# A nanobody on the acidic strands of Prp

A surface that mixes carboxylates with hydrocarbon makes conflicting demands. Its nonpolar side chains favor burial, while its charged groups give up water only at a cost. Such a surface spans several strands and adjoining loops of Prp, a ribosomal processing cysteine protease from Lactobacillales. All structures and binding outcomes described here are computed, not measured.

Target sequence: MITGTFTRNNRGRIISIEITGHAGFGEEGEDIICAGISTLAYSVLNSIDSLAGFQPIVEIDEVEGGYLYAEMLEDLPQEKVNISQILLESLLVGFKTVKEEYPDYIKIRTINIEE

Starting nanobody: QVQLVESGGGLVQAGGSLRLSCAASGSISEIHVMGWYRQAPGKQREVVATSTSSGYAYYADSVKGRFTISRDNDKNTVDLQMNNLKPEDTADYYCRALIIRSDGSAGEYWGQGTQVTVSS

Predicted complex (target, then binder):
């Protein structure tokens, strides 16, 4: 089970993502799904650096895998916010797409900050 | 309902150590992330260190190897051990948390700050 947690601020902007969990024991399908989700996440984070022009706060478990946390920077120019939000929303679309086809492997959690 | 209270700031000589502590209290279901930020006079507030509920920690490059964040999920506390302090570490230090309250609603919370002054 892979869990993607998307936290939104009170203006609806995604301010952080957390991806936890493993595909399990190398069972066919689970490994491919984990690889797909990981590739989507890395692509988005690298795209924020390359296209929006800033590096998010990122923590990855490179040793065991199965953990990624990323947090957007404060006080960015609106242009960088716009680009990064499109990229973060595309990641959420990717999670929903995979969940629709593989509902037993993906959980999506949204935290909406109200104040 | 939810409050963050920092402690541990003060005046210290360069090379010295301080330990900051932050306690979250109130109607809390979950603390998603807890951490420390700082703001020096005339500068923007910056991240120092954060810890997620999964136990993973992030450190700003300027503090790696000198600062250690630790989190106690049973006590809802986060501590920042600051070693080998430098004058450039002088700032107001703020605790921040993303908290899911007992009623299921979420919020971002900040403490009042604690001043750290590092003298040469």
């Amino acid at each position: 089970m892979i869990t993607g947690t998307f936290t939104r601020n009170n203006r609806g902007r995604i301010i952080s993502i957390e991806i936890t969990g493993h595909a399990g024991f190398g069972e066919e399908g689970e490994d491919i799904i984990c690889a797909g989700i990981s590739t989507l996440a890395y692509s988005v984070l690298n795209s924020i650096d390359s296209l929006a022009g800033f590096q998010p706060i990122v923590e990855i478990d490179e040793v065991e895998g199965g953990y990624l946390y990323a947090e957007m920077l404060e006080d960015l120019p609106q242009e960088k916010v716009n680009i990064s939000q499109i990229l973060l929303e595309s990641l959420l679309v990717g999670f929903k797409t995979v969940k629709e086809e593989y509902p037993d492997y993906i959980k999506i959690r949204t935290i909406n900050i109200e104040e | 309902q939810v409050q963050l209270v920092e402690s541990g700031g003060g005046l210290v000589q360069a090379g010295g150590s301080l330990r900051l502590s932050c306690a979250a209290s109130g109607s809390i279901s979950e603390i998603h992330v807890m951490g420390w930020y700082r703001q020096a006079p005339g500068k923007q507030r910056e991240v120092v260190a954060t810890s997620t509920s999964s136990g993973y920690a992030y450190y700003a490059d300027s503090v790696k190897g000198r600062f250690t964040i630790s989190r106690d999920n049973d006590k809802n506390t986060v501590d920042l051990q600051m070693n080998n302090l430098k004058p450039e570490d002088t700032a107001d230090y703020y605790c921040r948390a993303l908290i899911i309250r007992s009623d299921g609603s979420a919020g971002e919370y900040w403490g009042q700050g604690t001043q750290v002054t590092v003298s040469s």

Numbering runs sequentially along each chain and follows no antibody scheme. At the start, the nanobody's CDR2 loop lies against target Tyr67 and Tyr69, and CDR3 meets target Ile113 and Glu114. Binder Glu30, Arg45 and Arg96 form salt bridges with target Arg109, Glu74 and Glu71, respectively. Each mutant is made from the best design so far, the incumbent, and compared with it. Mutations are always in the binder.

## CDR3 beside target Ile111

The mutation under evaluation is Ile100 to Val, and the result is a tighter predicted binder than the starting design. This CDR3 isoleucine only grazes target Arg109 and Ile111, whereas valine packs against Ile111. The shorter branched side chain probably seats more easily there. Val100 is carried forward.

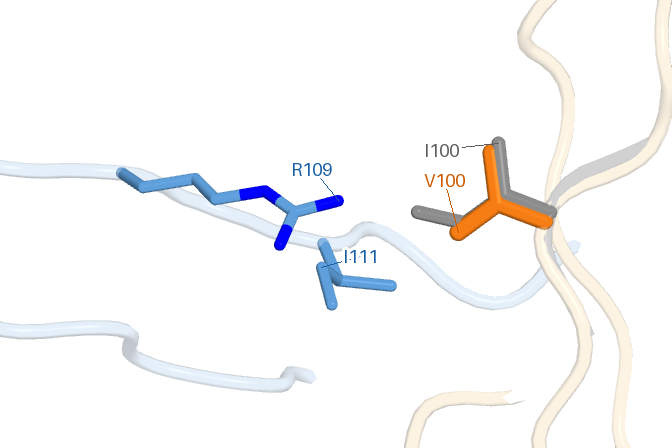
Ile100 to Val beside target Arg109 and Ile111, with the old side chain gray, the new one orange and target residues blue. The close-ups each come from a single predicted structure, whose polar contacts are dashed; only those that persist from model to model count as bonds in the text.

## The loops over target Glu18, Tyr67 and Tyr69

A mutant combining His32 to Gln, Ser54 to Leu, Ala57 to Arg and Glu108 to Tyr is set against the incumbent, and its predicted binding is far inferior. No reliable pose emerges. In the incumbent, binder His32 rests on target Thr5, Glu18 and Ile111, and binder Ser54 hydrogen-bonds to Glu18, which a leucine side chain cannot do. Blame cannot be assigned to any one mutation.

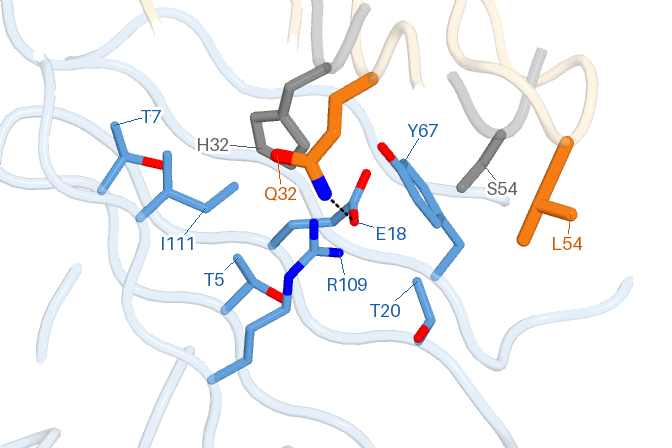
His32 to Gln and Ser54 to Leu, with target Thr5, Glu18, Tyr67 and Ile111.

Following Val33 to Ile, Thr52 to Pro, Ser54 to Ala and Arg96 to Ile, the nanobody is predicted to bind much more weakly. Its placement is uncertain. The mutations remove the groups that hydrogen-bond to target Tyr67 and Glu18, along with the charge that pairs with Glu71, so the combined loss of polar partners is a plausible cause.

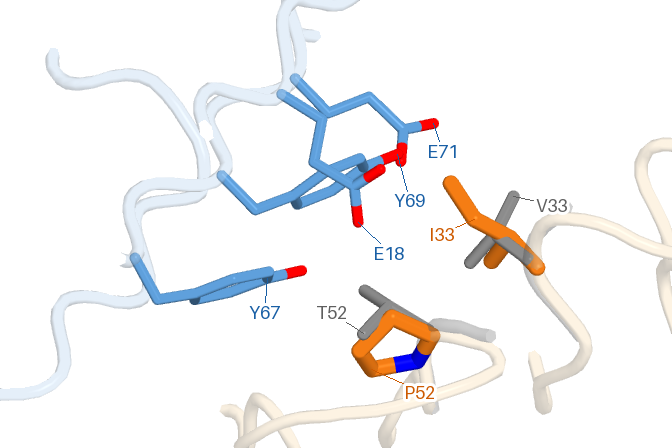
Thr52 to Pro and Val33 to Ile, laid onto the earlier pose near target Glu18, Tyr67, Tyr69 and Glu71.

With Thr52 to Ser alone, modelled binding appears diminished. Serine keeps this CDR2 position's hydrogen bond to target Tyr67 but no longer packs on Tyr69, presumably for want of threonine's methyl group. Binder Ser54 also loses its bond to target Glu18, and binder Glu108 leaves target Ile113.

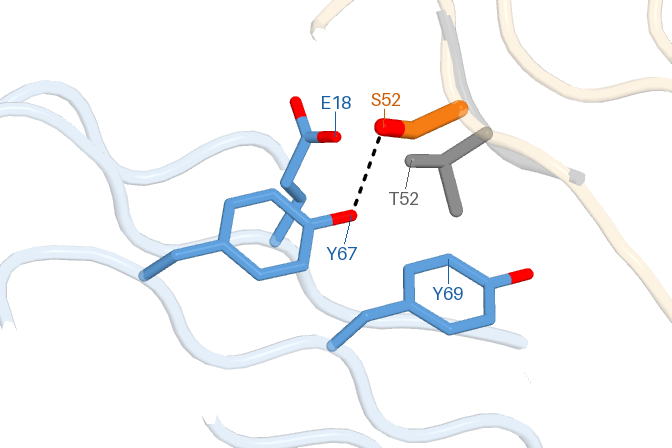
Thr52 to Ser, with target Glu18, Tyr67 and Tyr69.

Thr52 to Lys merits a look because it impairs predicted binding. Lysine forms a salt bridge with target Glu59 and still lies on Tyr69, but gives up the hydrogen bond and packing with Tyr67. A flexible, exposed ion pair seems to be poor compensation. The incumbent keeps Thr52.

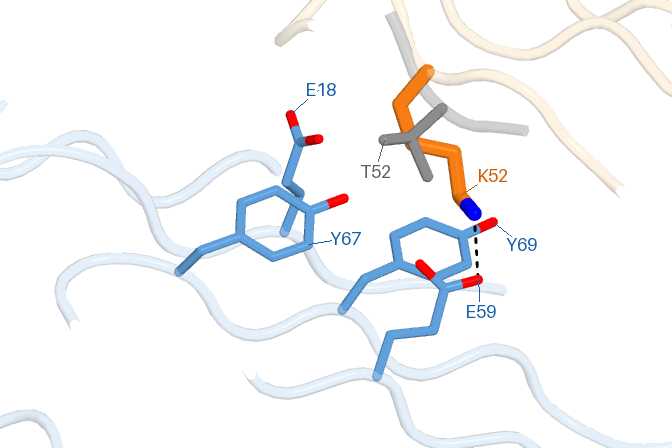
Thr52 to Lys, with target Glu18, Glu59, Tyr67 and Tyr69.

## CDR3 near the target's C-terminus

Should the binder carry Ser105 to Pro, its predicted affinity holds about steady. Serine scarcely reaches target Glu114, while the proline ring packs against it, but binder Arg101 loses its salt bridge to the same glutamate. Gain and loss may cancel, and the mutation is not retained.

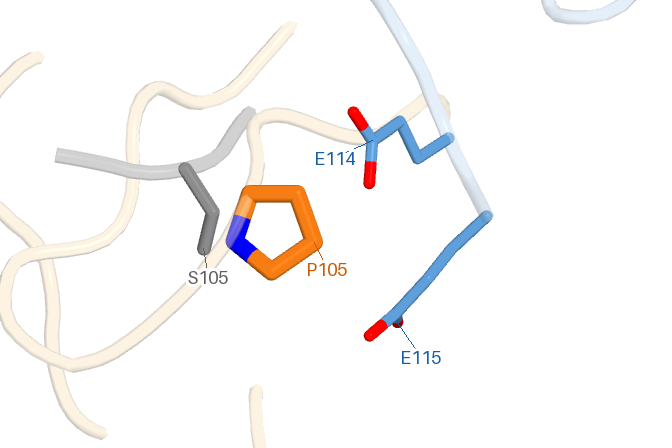
Ser105 to Pro, with target Glu114 and Glu115.

## CDR2 and CDR3 along the target's strands

Under evaluation next are His32 to Leu, Thr52 to Ser, Ala57 to Pro and Ala106 to Gly, which together give a tighter predicted binder than the incumbent. Ser52 now hydrogen-bonds to target Glu59 as well as Tyr67, and packs on both Tyr67 and Tyr69. Binder Thr50 gains a bond to Glu59, and binder Ser53 a backbone bond to Tyr67. In CDR3, Gly106 keeps alanine's main-chain bond to target Glu114 and adds one to Asn112. Leu32 and Pro57 touch the target only lightly.

These gains apparently outweigh lost bonds from binder Tyr37, Ser54 and Arg101. No single mutation can take the credit, but since Ser52 alone lowers predicted binding, context evidently matters. All four are carried forward.

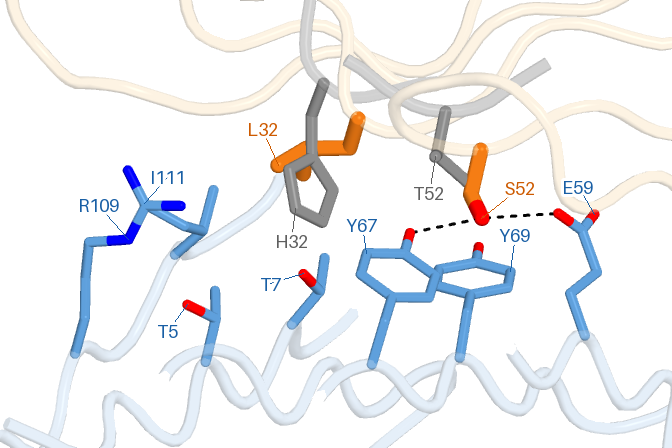
Thr52 to Ser and His32 to Leu, with target Glu59, Tyr67, Tyr69, Arg109 and Ile111.

The Tyr56 to Phe mutant is set against this new incumbent, and its computed binding is superior. The CDR2 tyrosine packs on target Ile60 and Asp61 and hydrogen-bonds to the aspartate. Phenylalanine gives up those contacts, but its main chain bonds to that of Ile60, and binder Ser53 gains a bond to target Glu18. Removing the hydroxyl may free the loop to settle against the strand. Phe56 joins the incumbent.

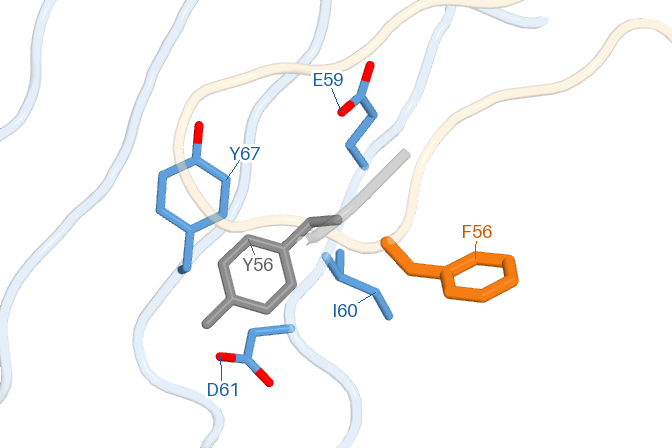
Tyr56 to Phe, with target Glu59, Ile60, Asp61 and Tyr67.

Following Gly55 to Trp, the nanobody is expected to bind more weakly. Glycine skims target Glu59, Ile60, Asp61 and Tyr67, yet the large indole finds no lasting partner. Binder Phe56 exchanges its main-chain bond to Ile60 for packing on Asp61, and binder Ser52 stops packing on Tyr67. The CDR2 turn may need glycine's conformational freedom.

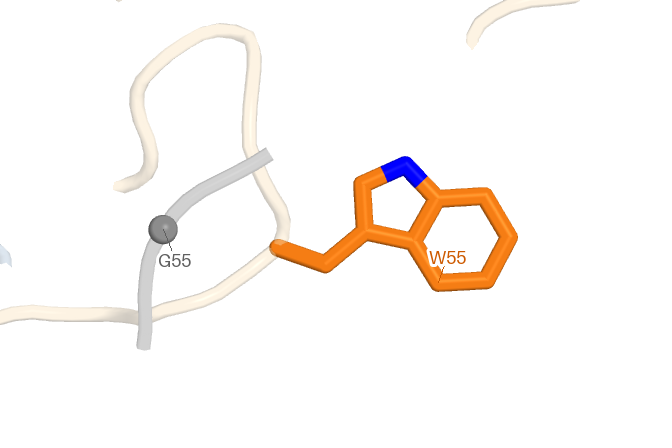
Gly55 to Trp, with the old binder laid onto the new pose and no target residue near enough to draw.

In the presence of Phe56 to Val, Arg96 to Gln, Leu98 to Val and Arg101 to Tyr, modelled binding appears greatly diminished. Val56 lies on target Asp61 without the main-chain bond to Ile60. In CDR3, neutral Gln96 loses the salt bridge to target Glu71, Val98 loses leucine's packing on Ile15, and Tyr101 drops the bond to the Glu114 backbone. New contacts elsewhere do not make up for these losses, whose separate costs are unknown.

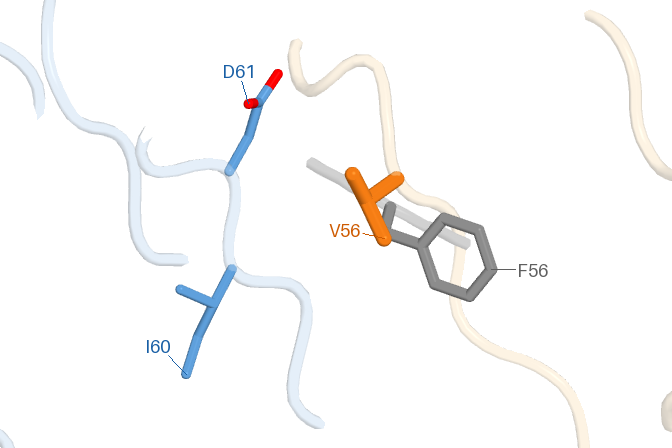
Phe56 to Val, with target Ile60 and Asp61.

Arg101 to Lys is worth examining because it leaves predicted binding about where it was. Arginine hydrogen-bonds to the backbone of target Glu114, whereas lysine keeps the charge but makes no persistent contact. That bond therefore seems to contribute little. The incumbent retains Arg101.

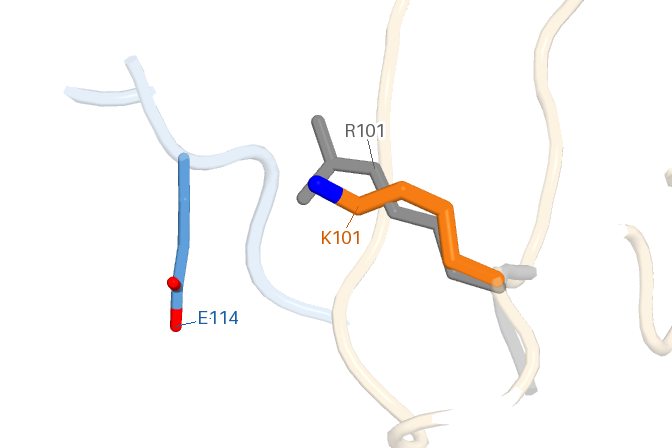
Arg101 to Lys, with target Glu114.

Should the binder carry Val33 to His, Thr50 to Lys, Ser54 to Trp and Phe56 to Leu, its predicted affinity falls steeply. The model gives no trustworthy pose. In the incumbent, binder Val33, Thr50 and Ser54 lie against target Tyr69, Glu59 and Tyr67, respectively. Enlarging all three may crowd the interface, though the change at position 56 could also contribute.

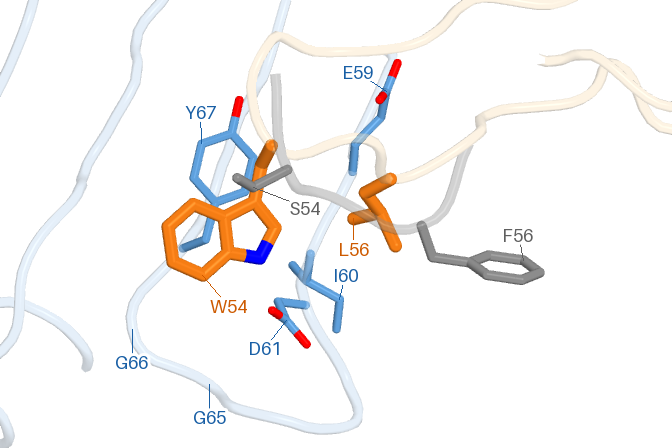
Phe56 to Leu and Ser54 to Trp, laid onto the earlier pose near target Glu59, Ile60, Asp61 and Tyr67.

## CDR1 and target Arg109

Here it is Glu30 to Met that is evaluated, and the mutant is a much looser predicted binder than the incumbent. The glutamate pairs with target Arg109 while sitting near the like charge of target Glu18. Methionine removes that repulsion but only brushes Arg109, and the main-chain bond between binder Phe56 and target Ile60 also disappears. The salt bridge appears to be worth far more than the repulsion costs, perhaps because it helps position the whole nanobody.

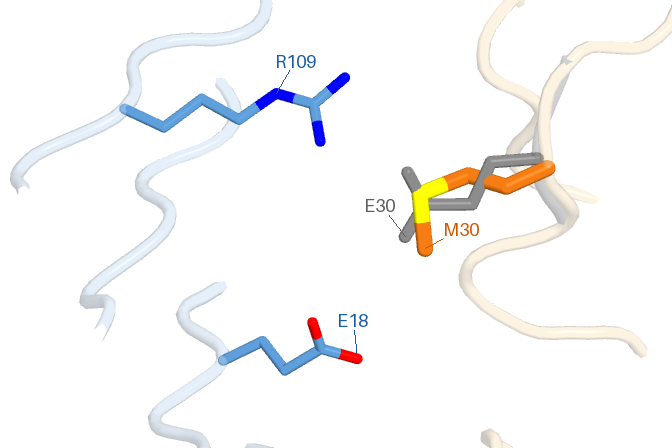
Glu30 to Met, with target Glu18 and Arg109.

## CDR3 at target Asn112

Set against the incumbent, the Gly106 to Met mutant shows far inferior computed binding. It has no dependable pose. Gly106 bonds main chain to main chain with target Asn112 and Glu114, which requires a close approach. Alanine is accommodated here in the starting design, so methionine's greater bulk is the likely obstacle.

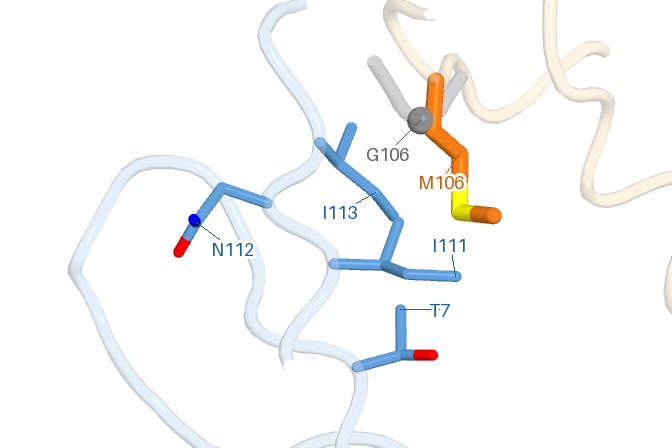
Gly106 to Met, with target Thr7, Ile111, Asn112 and Ile113.

Following Val33 to Leu, Ser54 to Arg, Gly106 to Ser and Glu108 to Ala, predicted binding is much weaker. The complex cannot be modelled with confidence. Ala108 removes a negative charge from beside target Glu74, which might be expected to help, but the other mutations add bulk against target Tyr69, Tyr67 and Asn112. Their effects cannot be separated.

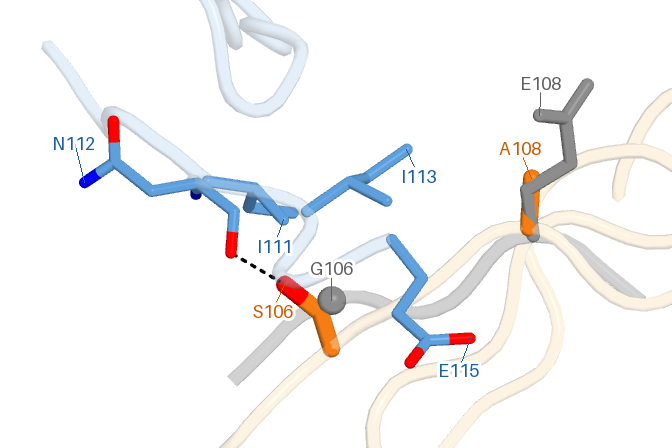
Gly106 to Ser and Glu108 to Ala, with target Ile111, Asn112, Ile113 and Glu115.

## CDR2 between target Glu59 and Tyr67

With Ser52 to Thr, Ser54 to Gly, Pro57 to Thr and Gly106 to Ala, modelled binding appears sharply diminished. Thr52 keeps its contacts with target Tyr67 and Tyr69 but loses serine's bonds to Glu59, although Thr57 gains a backbone bond there. Gly54 no longer packs on Tyr67, and Ala106 packs on target Ile113 but lacks the bond to Asn112. Binder Ser53 also loses its bond to target Glu18 and its backbone bond to Tyr67. Together, these modest substitutions seem to unravel a closely fitted network.

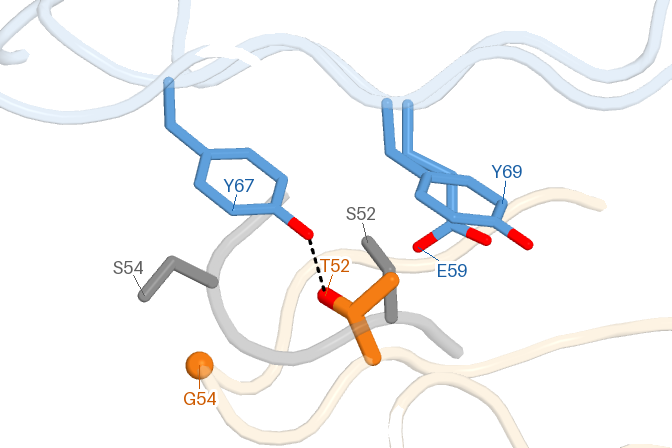
Ser52 to Thr and Ser54 to Gly, with target Glu59, Tyr67 and Tyr69.

The combination of Ser52 to Trp, Ser53 to Met, Pro57 to Tyr and Val100 to Ile deserves a look because it severely impairs predicted binding. No convincing pose is found. Bulky side chains replace the serines that bond to target Glu18, Glu59 and Tyr67, and the earlier gain at position 100 is reversed. Crowding in CDR2 is a reasonable but untested explanation.

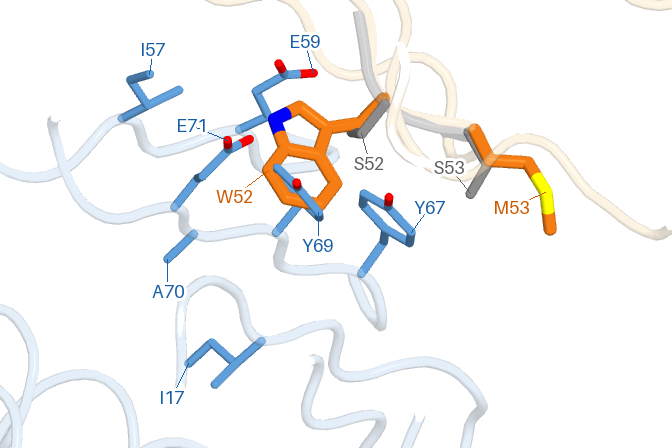
Ser52 to Trp and Ser53 to Met, laid onto the earlier pose near target Glu59, Tyr67, Tyr69 and Glu71.

Should the binder carry Ser52 to Ile alone, its expected affinity falls a long way. Isoleucine still packs on target Tyr67 and Tyr69, but the position's hydrogen bonds to Glu59 and Tyr67 vanish. So do the backbone bonds from binder Ser53 to target Tyr67 and from binder Phe56 to target Ile60. Packing apparently cannot replace a small hydroxyl-bearing residue that organizes the loop.

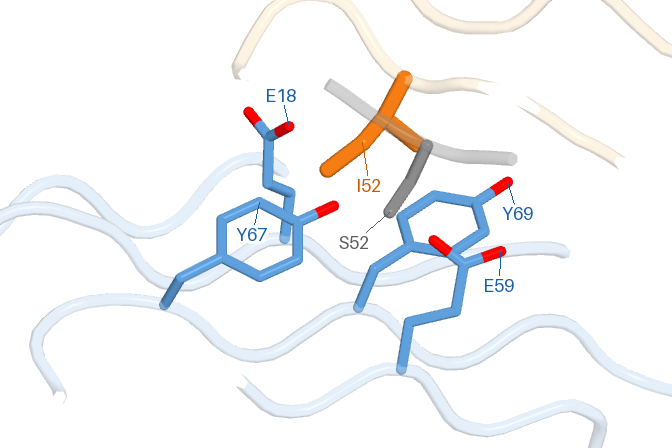
Ser52 to Ile, with target Glu18, Glu59, Tyr67 and Tyr69.

Evaluated together, Thr50 to Arg, Ser52 to Lys, Pro57 to Tyr and Tyr58 to Val yield a much looser predicted binder than the incumbent. Arg50 forms salt bridges with target Glu59 and Glu71, and Lys52 also pairs with Glu59. However, the pose shifts. Tyr57 finds no stable contact, binder residues 47 and 58 lose their packing on target Ile57, and binder Arg45 parts from target Glu74. The added ion pairs seem to come at the expense of overall fit.

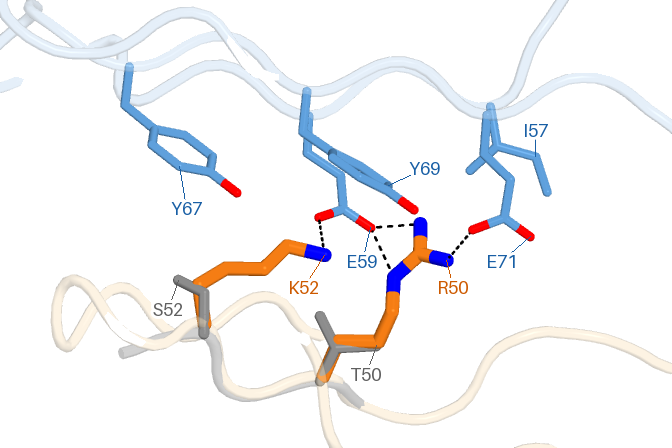
Ser52 to Lys and Thr50 to Arg, with the old binder laid onto the new pose near target Ile57, Glu59, Tyr67 and Glu71.

## The interface as a whole

The best design is the incumbent carrying Leu32, Ser52, Phe56, Pro57, Val100 and Gly106. It is predicted to bind far better than the starting nanobody, and its interface is modelled with confidence.

Final sequence: QVQLVESGGGLVQAGGSLRLSCAASGSISEILVMGWYRQAPGKQREVVATSSSSGFPYYADSVKGRFTISRDNDKNTVDLQMNNLKPEDTADYYCRALIVRSDGSGGEYWGQGTQVTVSS

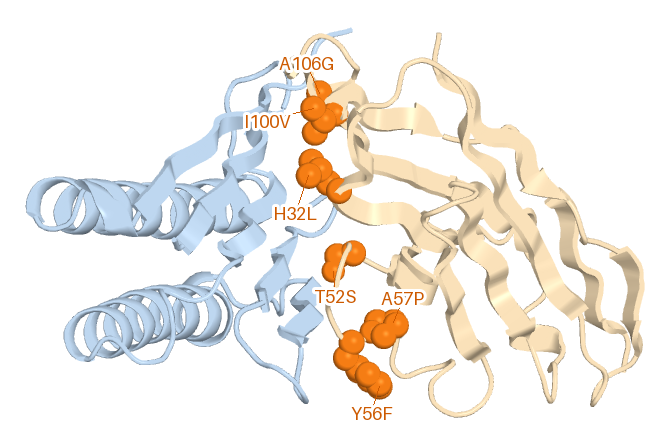
The whole complex, with the target pale blue, the binder pale orange and side chains that differ from the start as orange spheres.

The predictions favor a binder that brings its backbone close to this target. In CDR2, that means small hydroxyl-bearing residues at positions 50, 52 and 53 to meet target Glu59, Tyr67 and Glu18. Position 52 is the best tested, and its preference for serine or threonine depends on the other mutations present. Glycine is favored over tryptophan at 55, and phenylalanine over tyrosine at 56, where the main chain pairs with target Ile60. In CDR3, the models favor valine at 100 against target Ile111 and a very small residue at 106 beside target Asn112 and Glu114.

Among the charges, an acidic residue at binder position 30, facing target Arg109, has the clearest support. Binder Arg45 and Arg96 also keep their salt bridges, and binder Val47 and Tyr58 cover target Ile57, though none is tested alone. Positions 101 and 105 tolerate the substitutions tried singly. The predictions argue against bulk at 52, 55 and 106, against removing the charge at 30, and against adding long cationic side chains to CDR2 merely because the target is acidic.